Engineer: The target is a UspA domain-containing protein from Betaproteobacteria. How does a binder satisfy the backbone hydrogen bonds of a strand edge while covering the greasy side chains and scattered charges around it?

The target sequence: MKILVAVDGSKFSLHAVKYAAKLVAGLQSGPHSITLICVHDDTGLNHAKSFVGKAAVADYLREVCEKELKPARKLLEAAGIRHDMVERTGHVAKEILDCAGKGKFDLVVLGSKGRGAIADLLIGSVAQRVLAAARQPVLLVK

The starting 69-residue minibinder: SRRPYAKVGDNIPYYFESEDEEVFLMSPLNDEEAQARAERIVEEIIALLGESGRPLDEEEAEEFAAALS

A model of the two together, with the target as the first chain:
């Protein structure tokens, strides 16, 4: 089973990674792997690109992604889980969906905010867009 | 026998609860080939998670759909 987990440095995304690792550890048939995807929307950075150049913005976003991925990577390493990491820039939901399709992923995992009942579930715009278009099962982890 | 299930858009939502974890598994409704693959993955996850897993009922699905709007 090839699993794609979205990571944005939040405690919610890290909790989703922990859950995905637990899921993989319980699966019987193999091989299984987790790919961590970190996407940063660069549409709000168009002015910065014009001022400091596209390469400087790309370097900054790469550094941000590396920092956000580090706790999740360490978690998967400690669990002995086969994994890799993917960094993208662009429209977050679009990049997740594109990666899931082209990489032939079986499951997409997203973190979500919320507490208790379904009425308290906070599904962000990225998760809403992913759910509307994903051809894979999607796991929302609270 | 068939059990009724609720849909949210083009998905069938399943709910899993354990001690400190709540998760929703959204099973997509796809074309014939993609559906077979998705169903196998969903079945494997449901089997792994066991007694905690169930489809949402109509009231729960309406609440979930409101969270998506």

Analyst: It begins by pairing its second strand with the target's, with two helices alongside. All structures and binding effects here are computed, not measured. Mutations belong to the binder and their contact partners to the target, and each variant is compared with the incumbent, the best design so far.

Engineer: What do D31->Q, A38->Y, L48->N and A67->F do?

Analyst: Predicted binding is about unchanged, so the starting design stays. Q31 trades a salt bridge with target R135 for a hydrogen bond, and Y38 still rests on P137. F67 gains contact with I123, but N48 loses L23 and L27, so gains and losses may cancel.

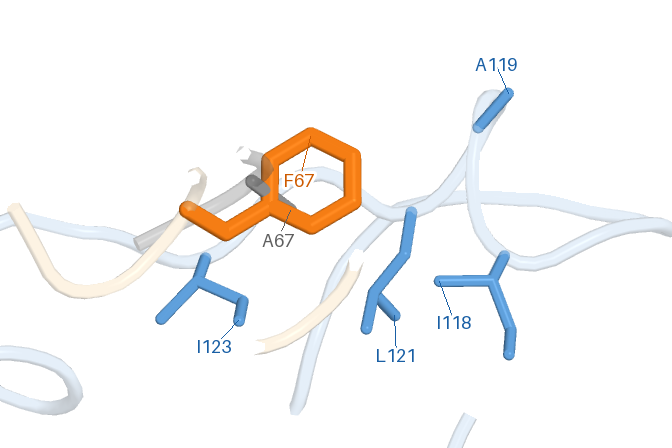
A67->F near target I118, L121 and I123, with the old side chain gray, the new one orange and target residues blue. The close-ups each come from a single predicted structure, whose polar contacts are dashed; the text follows the consensus of the predictions, so the two can differ.

Engineer: And V23->M, I41->N and A67->M?

Analyst: They are predicted to impair binding severely, leaving no reliable pose. Binder V23 normally sits against target Y19, L139 and V141, and I41 against M1, D106 and P137. A longer or polar replacement may fit poorly there.

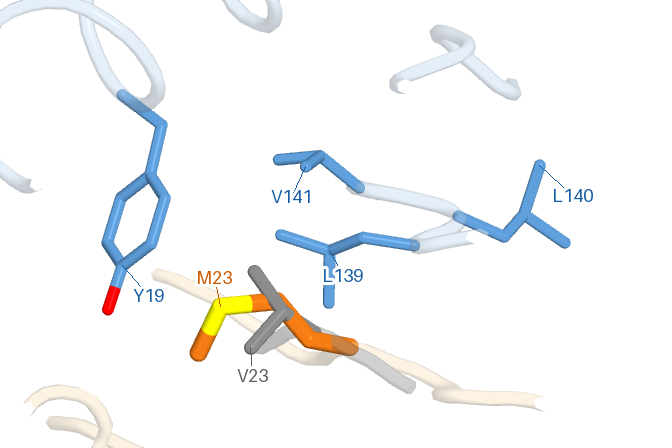
V23->M with target Y19, L139, L140 and V141.

Engineer: What about F24->L with M26->F, in the pairing strand?

Analyst: Little change is predicted, and neither is kept. L24 loses target I118, while F26 reaches L140. Both retain their backbone hydrogen bonds, which may explain the tolerance.

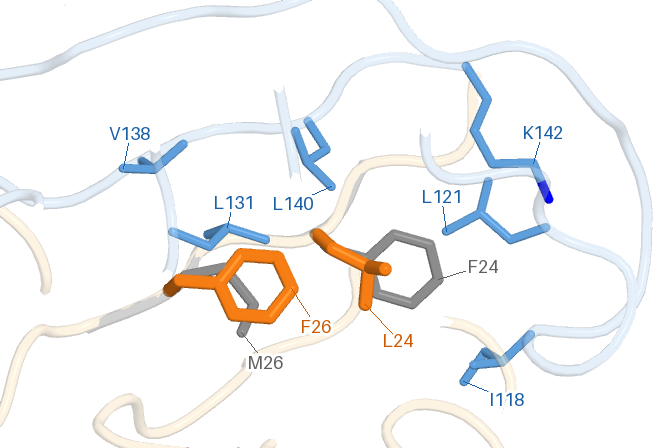
M26->F and F24->L near target I118, L121, L131 and L140.

Engineer: How about R37->I and L49->Q, in the first helix?

Analyst: This pair is predicted to improve binding and becomes the incumbent. I37 settles against target D106, which the arginine only grazed. Q49 exchanges packing on L23 for a hydrogen bond to Y19, and neighboring binder L48 gains Y19 and K22. Either mutation could be responsible.

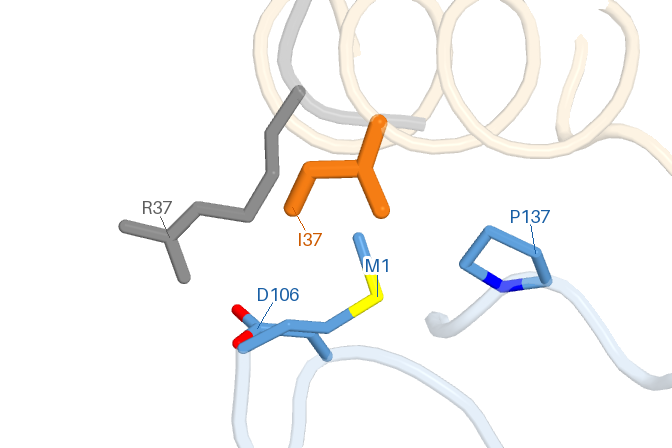
R37->I near target M1, D106 and P137, with the old binder laid onto the new pose.

Engineer: Then P28->I, A38->L and S69->Q?

Analyst: The model predicts sharply impaired binding and finds no convincing pose. Binder P28 and A38 lie against target P137 in the incumbent, while S69 only brushes Q128. Losing proline's rigidity might matter; bulk at 38 is a weaker explanation, since tyrosine was tolerated.

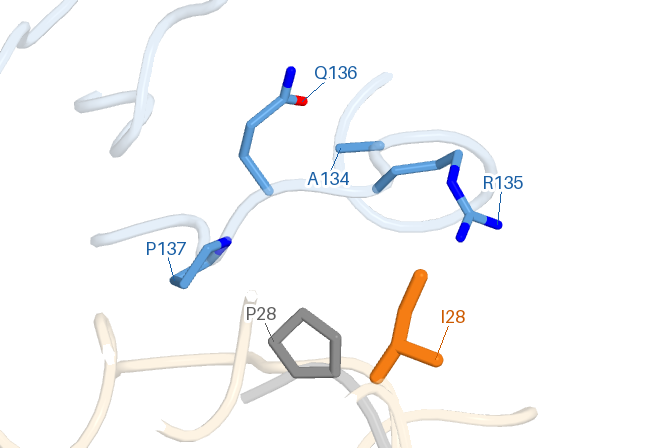
P28->I with target A134, R135, Q136 and P137.

Engineer: What comes of N11->L, M26->F, D31->S and A47->R?

Analyst: Binding is predicted to improve, and all four carry forward. L11 packs against target L131, which asparagine scarcely reached, and F26 adds L140. S31 and R47 only skim R135 and Q28. Better hydrophobic cover around L131 is a plausible cause.

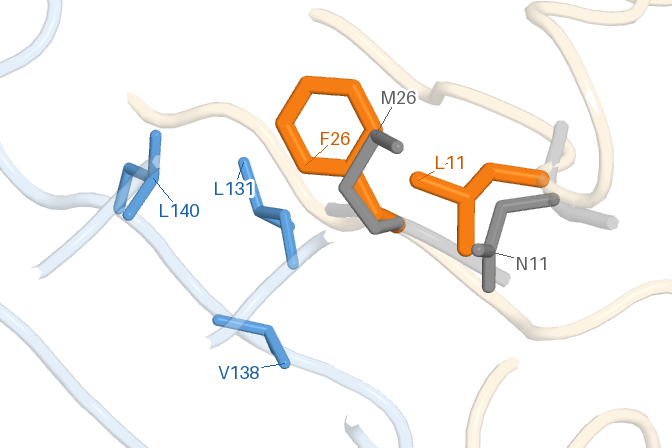
M26->F and N11->L with target L131, V138 and L140.

Engineer: And Q49->F, D57->I and F64->M?

Analyst: Together they are predicted to impair binding. F49 covers target Y19, K22 and L23 but gives up the hydrogen bond to Y19. M64 keeps L121 and loses I123, while I57 has no lasting contact. The added hydrophobic surface apparently fails to compensate.

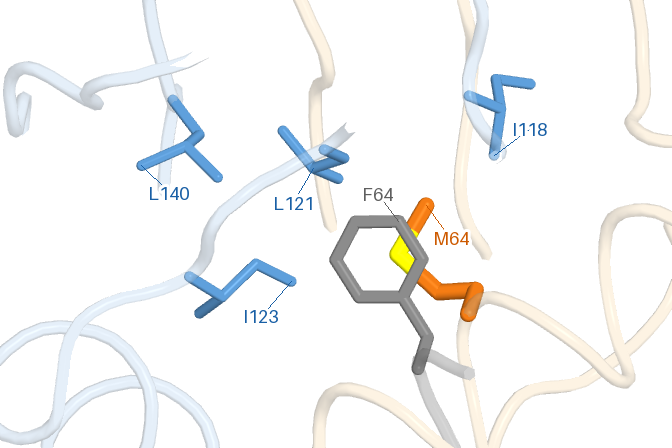
F64->M with target I118, L121, I123 and L140.

Engineer: What follows from E21->P, E22->Q, F26->L and I45->V?

Analyst: A large impairment of binding is predicted. P21 still touches target Y19 but loses glutamate's hydrogen bond to H15 and salt bridge with K22. Q22 hydrogen-bonds to G116 and K142, L26 keeps its partners, and V45 meets Y19. Removing two acids beside target lysines may be the cost.

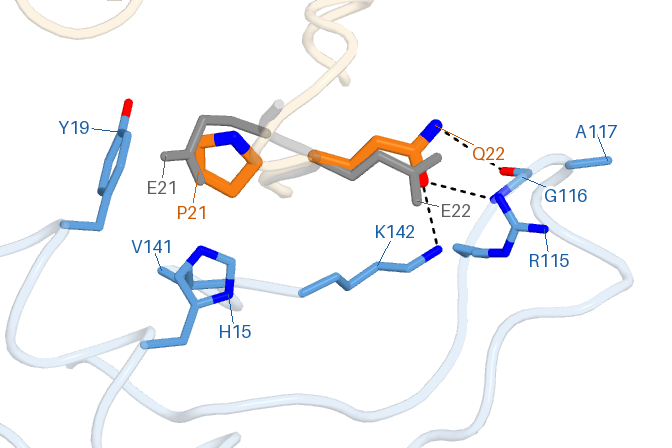
E22->Q and E21->P near target H15, Y19, G116 and K142.

Engineer: What about E22->H with L68->M?

Analyst: These are predicted to impair binding. H22 keeps the backbone pairing with target K142 and adds a hydrogen bond to G116, while M68 shifts from Q128 to I123. The contacts show no clear cause, though the negative charge near K142 is gone.

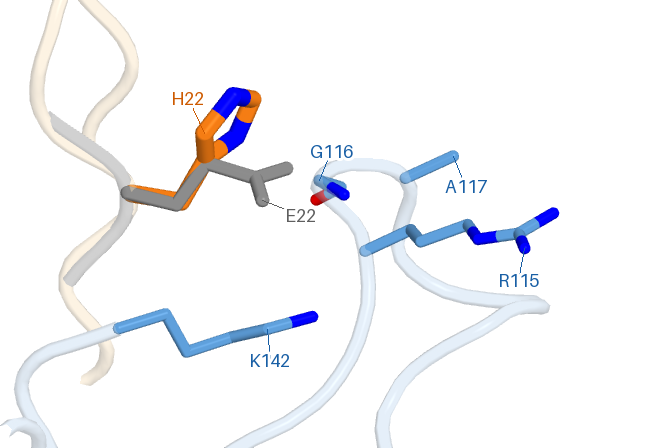
E22->H with target R115, G116, A117 and K142.

Engineer: And L11->I with E22->R?

Analyst: The prediction is impaired binding. I11 still meets target L131, but R22 loses packing on G116 and K142, retaining just the backbone pairing. A positive charge beside that lysine is probably unwelcome.

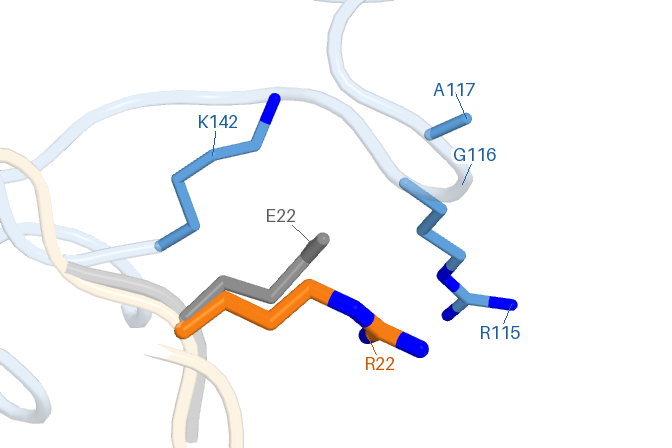
E22->R with target R115, G116, A117 and K142.

Engineer: How do F26->M, L29->V and F64->L fare?

Analyst: They are predicted to improve binding, making this the incumbent. Restored M26 keeps target L131 and releases L140, and V29 has no persistent contact. L64 moves from L121 and I123 to I118, while binder A67 gains L122. The second helix may sit better, though no mutation is isolated.

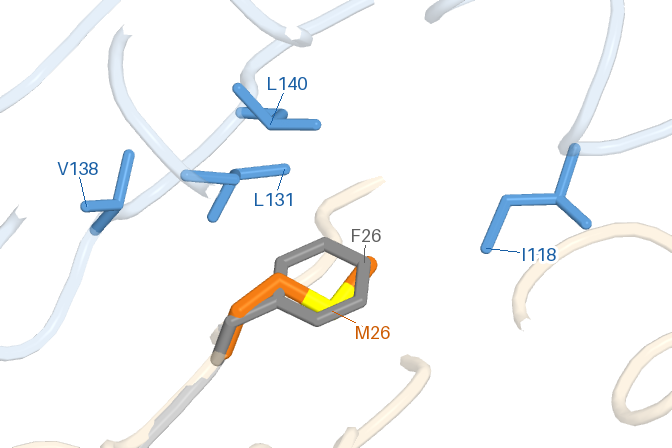
F26->M with target I118, L131, V138 and L140.

Engineer: What about E22->Y and A34->E?

Analyst: Binding is predicted to be greatly impaired. Y22 forfeits the incumbent's salt bridge with target K142. E34 forms one with R135, but it leaves P137, as do binder I37 and A38. The new ion pair seems a poor exchange for those losses.

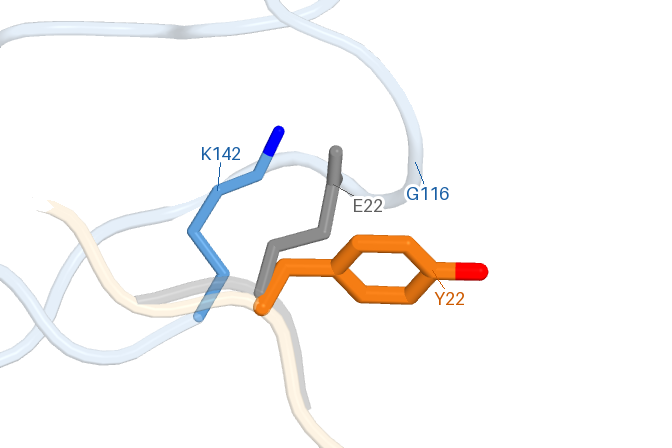
E22->Y with target G116 and K142.

Engineer: Then I37->M, R40->Y and L48->E?

Analyst: This variant is predicted to impair binding. M37 keeps target D106 and P137, and Y40 adds L27 to M1. E48 abandons Y19 and K22 for G26, and binder E44 loses L23 and G26. Reduced packing along that target helix may be responsible.

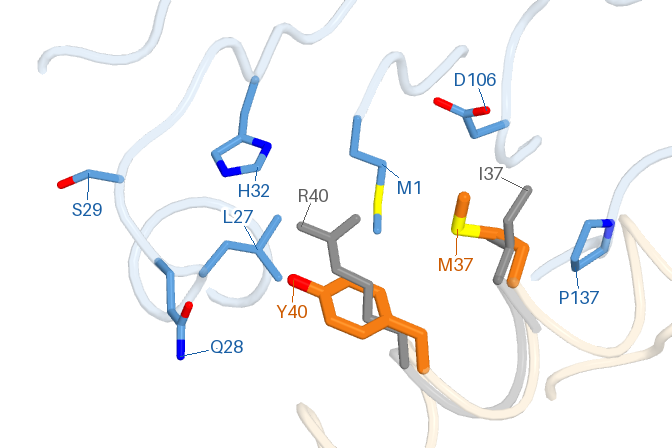
I37->M and R40->Y near target M1, L27, D106 and P137.

Engineer: And E22->I, F24->D, M26->L and P28->M?

Analyst: They are predicted to impair binding heavily, with no trustworthy pose. All four lie in the pairing strand. The acid facing target K142 disappears, as does the proline against R135 and Q136, and aspartate replaces a ring that covered I118 and L121. Burying that charge would probably be costly.

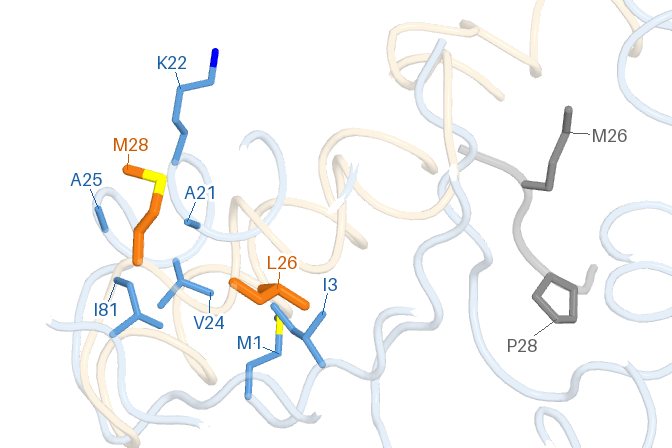
P28->M and M26->L near target M1, I3, K22 and V24, with the variant laid onto the earlier design's pose.

Engineer: What do S27->K, A34->I, I45->Y and E63->V give?

Analyst: Severely impaired binding is predicted, and the pose is uncertain. In the incumbent, A34 rests on target P137, while the other three only graze the target. Larger side chains at 27, 34 and 45 might crowd the interface, but the contacts cannot settle it.

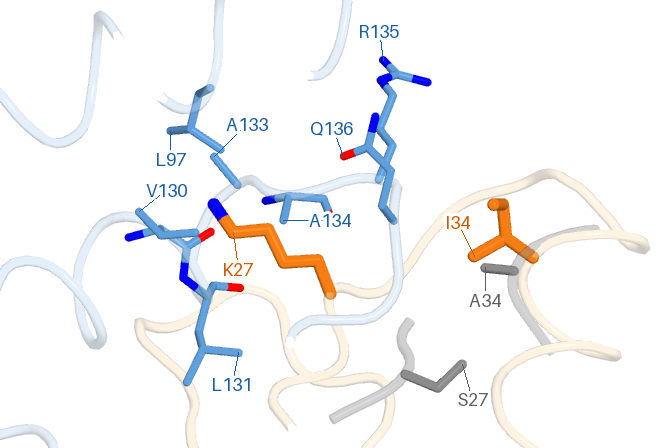
A34->I and S27->K near target L131, A134, R135 and Q136, with the variant laid onto the earlier design's pose.

Engineer: How about E22->Y, V23->G, M26->S and E63->D?

Analyst: The set is predicted to impair binding markedly. Y22 loses the salt bridge with target K142, G23 loses Y19 and L139, and S26 loses L131; D63 holds no contact. Backbone pairing survives at 22 and 26, suggesting that it is insufficient without side-chain packing.

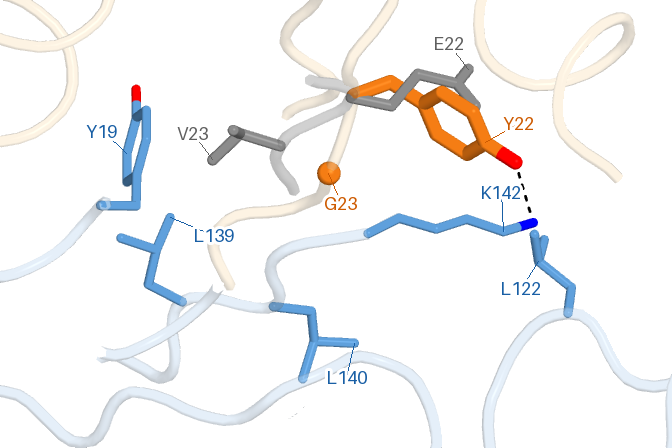
E22->Y and V23->G near target Y19, L139, L140 and K142.

Engineer: And E21->Y, P28->Y, I45->V and R47->A?

Analyst: Here the predicted impairment of binding is large. Y21 spreads over target H15, Y19 and V141 but cannot form the salt bridge with K22. Y28 leaves Q136 and hydrogen-bonds to the A132 and A134 backbone. A47 loses arginine's hydrogen bond to G26, and V45 remains marginal. The new contacts apparently do not repay the lost ones.

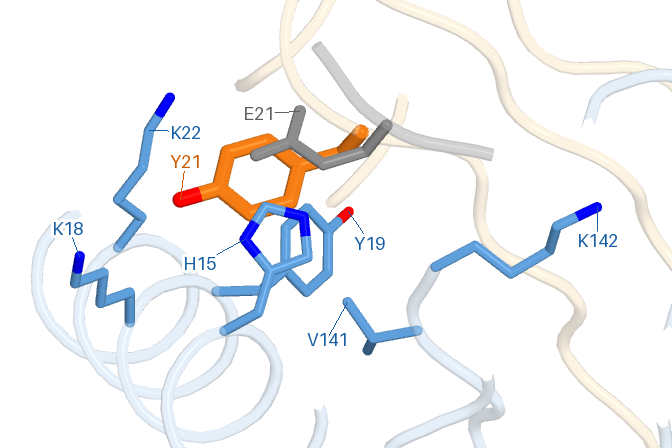
E21->Y with target H15, Y19, K22 and V141.

Engineer: Which design comes out best overall?

Analyst: The incumbent carrying N11->L, L29->V, D31->S, R37->I, A47->R, L49->Q and F64->L. Its modelled interface is confident, and it is predicted to improve binding greatly over the start.

Its sequence: SRRPYAKVGDLIPYYFESEDEEVFLMSPVNSEEAQAIAERIVEEIIRLQGESGRPLDEEEAEELAAALS

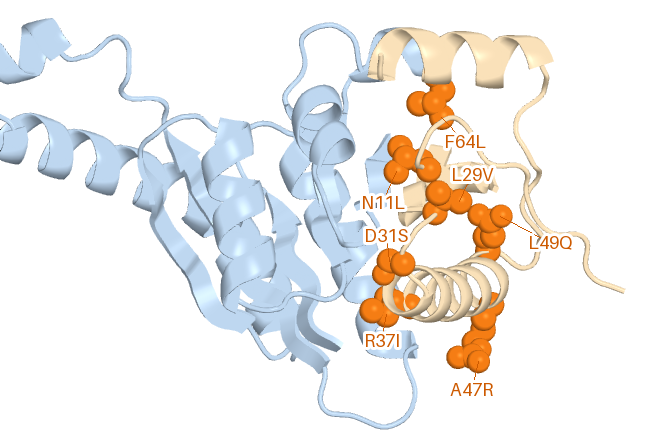
The whole final complex, with the target pale blue, the binder pale orange and side chains that differ from the start as orange spheres.

Engineer: What does this target want from a binder?

Analyst: The predictions favor a strand whose positions 22, 24 and 26 pair with the backbone of target K142, L140 and V138. It needs hydrophobic side chains: binder V23 on target Y19 and L139, F24 on I118 and L121, L25 on L139, and M26 with L11 on L131. At one end, binder glutamates 21 and 22 meet target K22 and K142; at the other, proline 28 meets R135 and Q136.

Around that strand, the favored design puts binder A34, I37 and A38 against target P137, I41 on M1, L23 and L107, L48 on Y19 and K22, and L64 on I118. The predictions argue against replacing either glutamate or the proline, enlarging A34, or making the strand's hydrophobic positions tiny or polar. Those mutations always come with others, so the advice rests on patterns rather than isolated effects.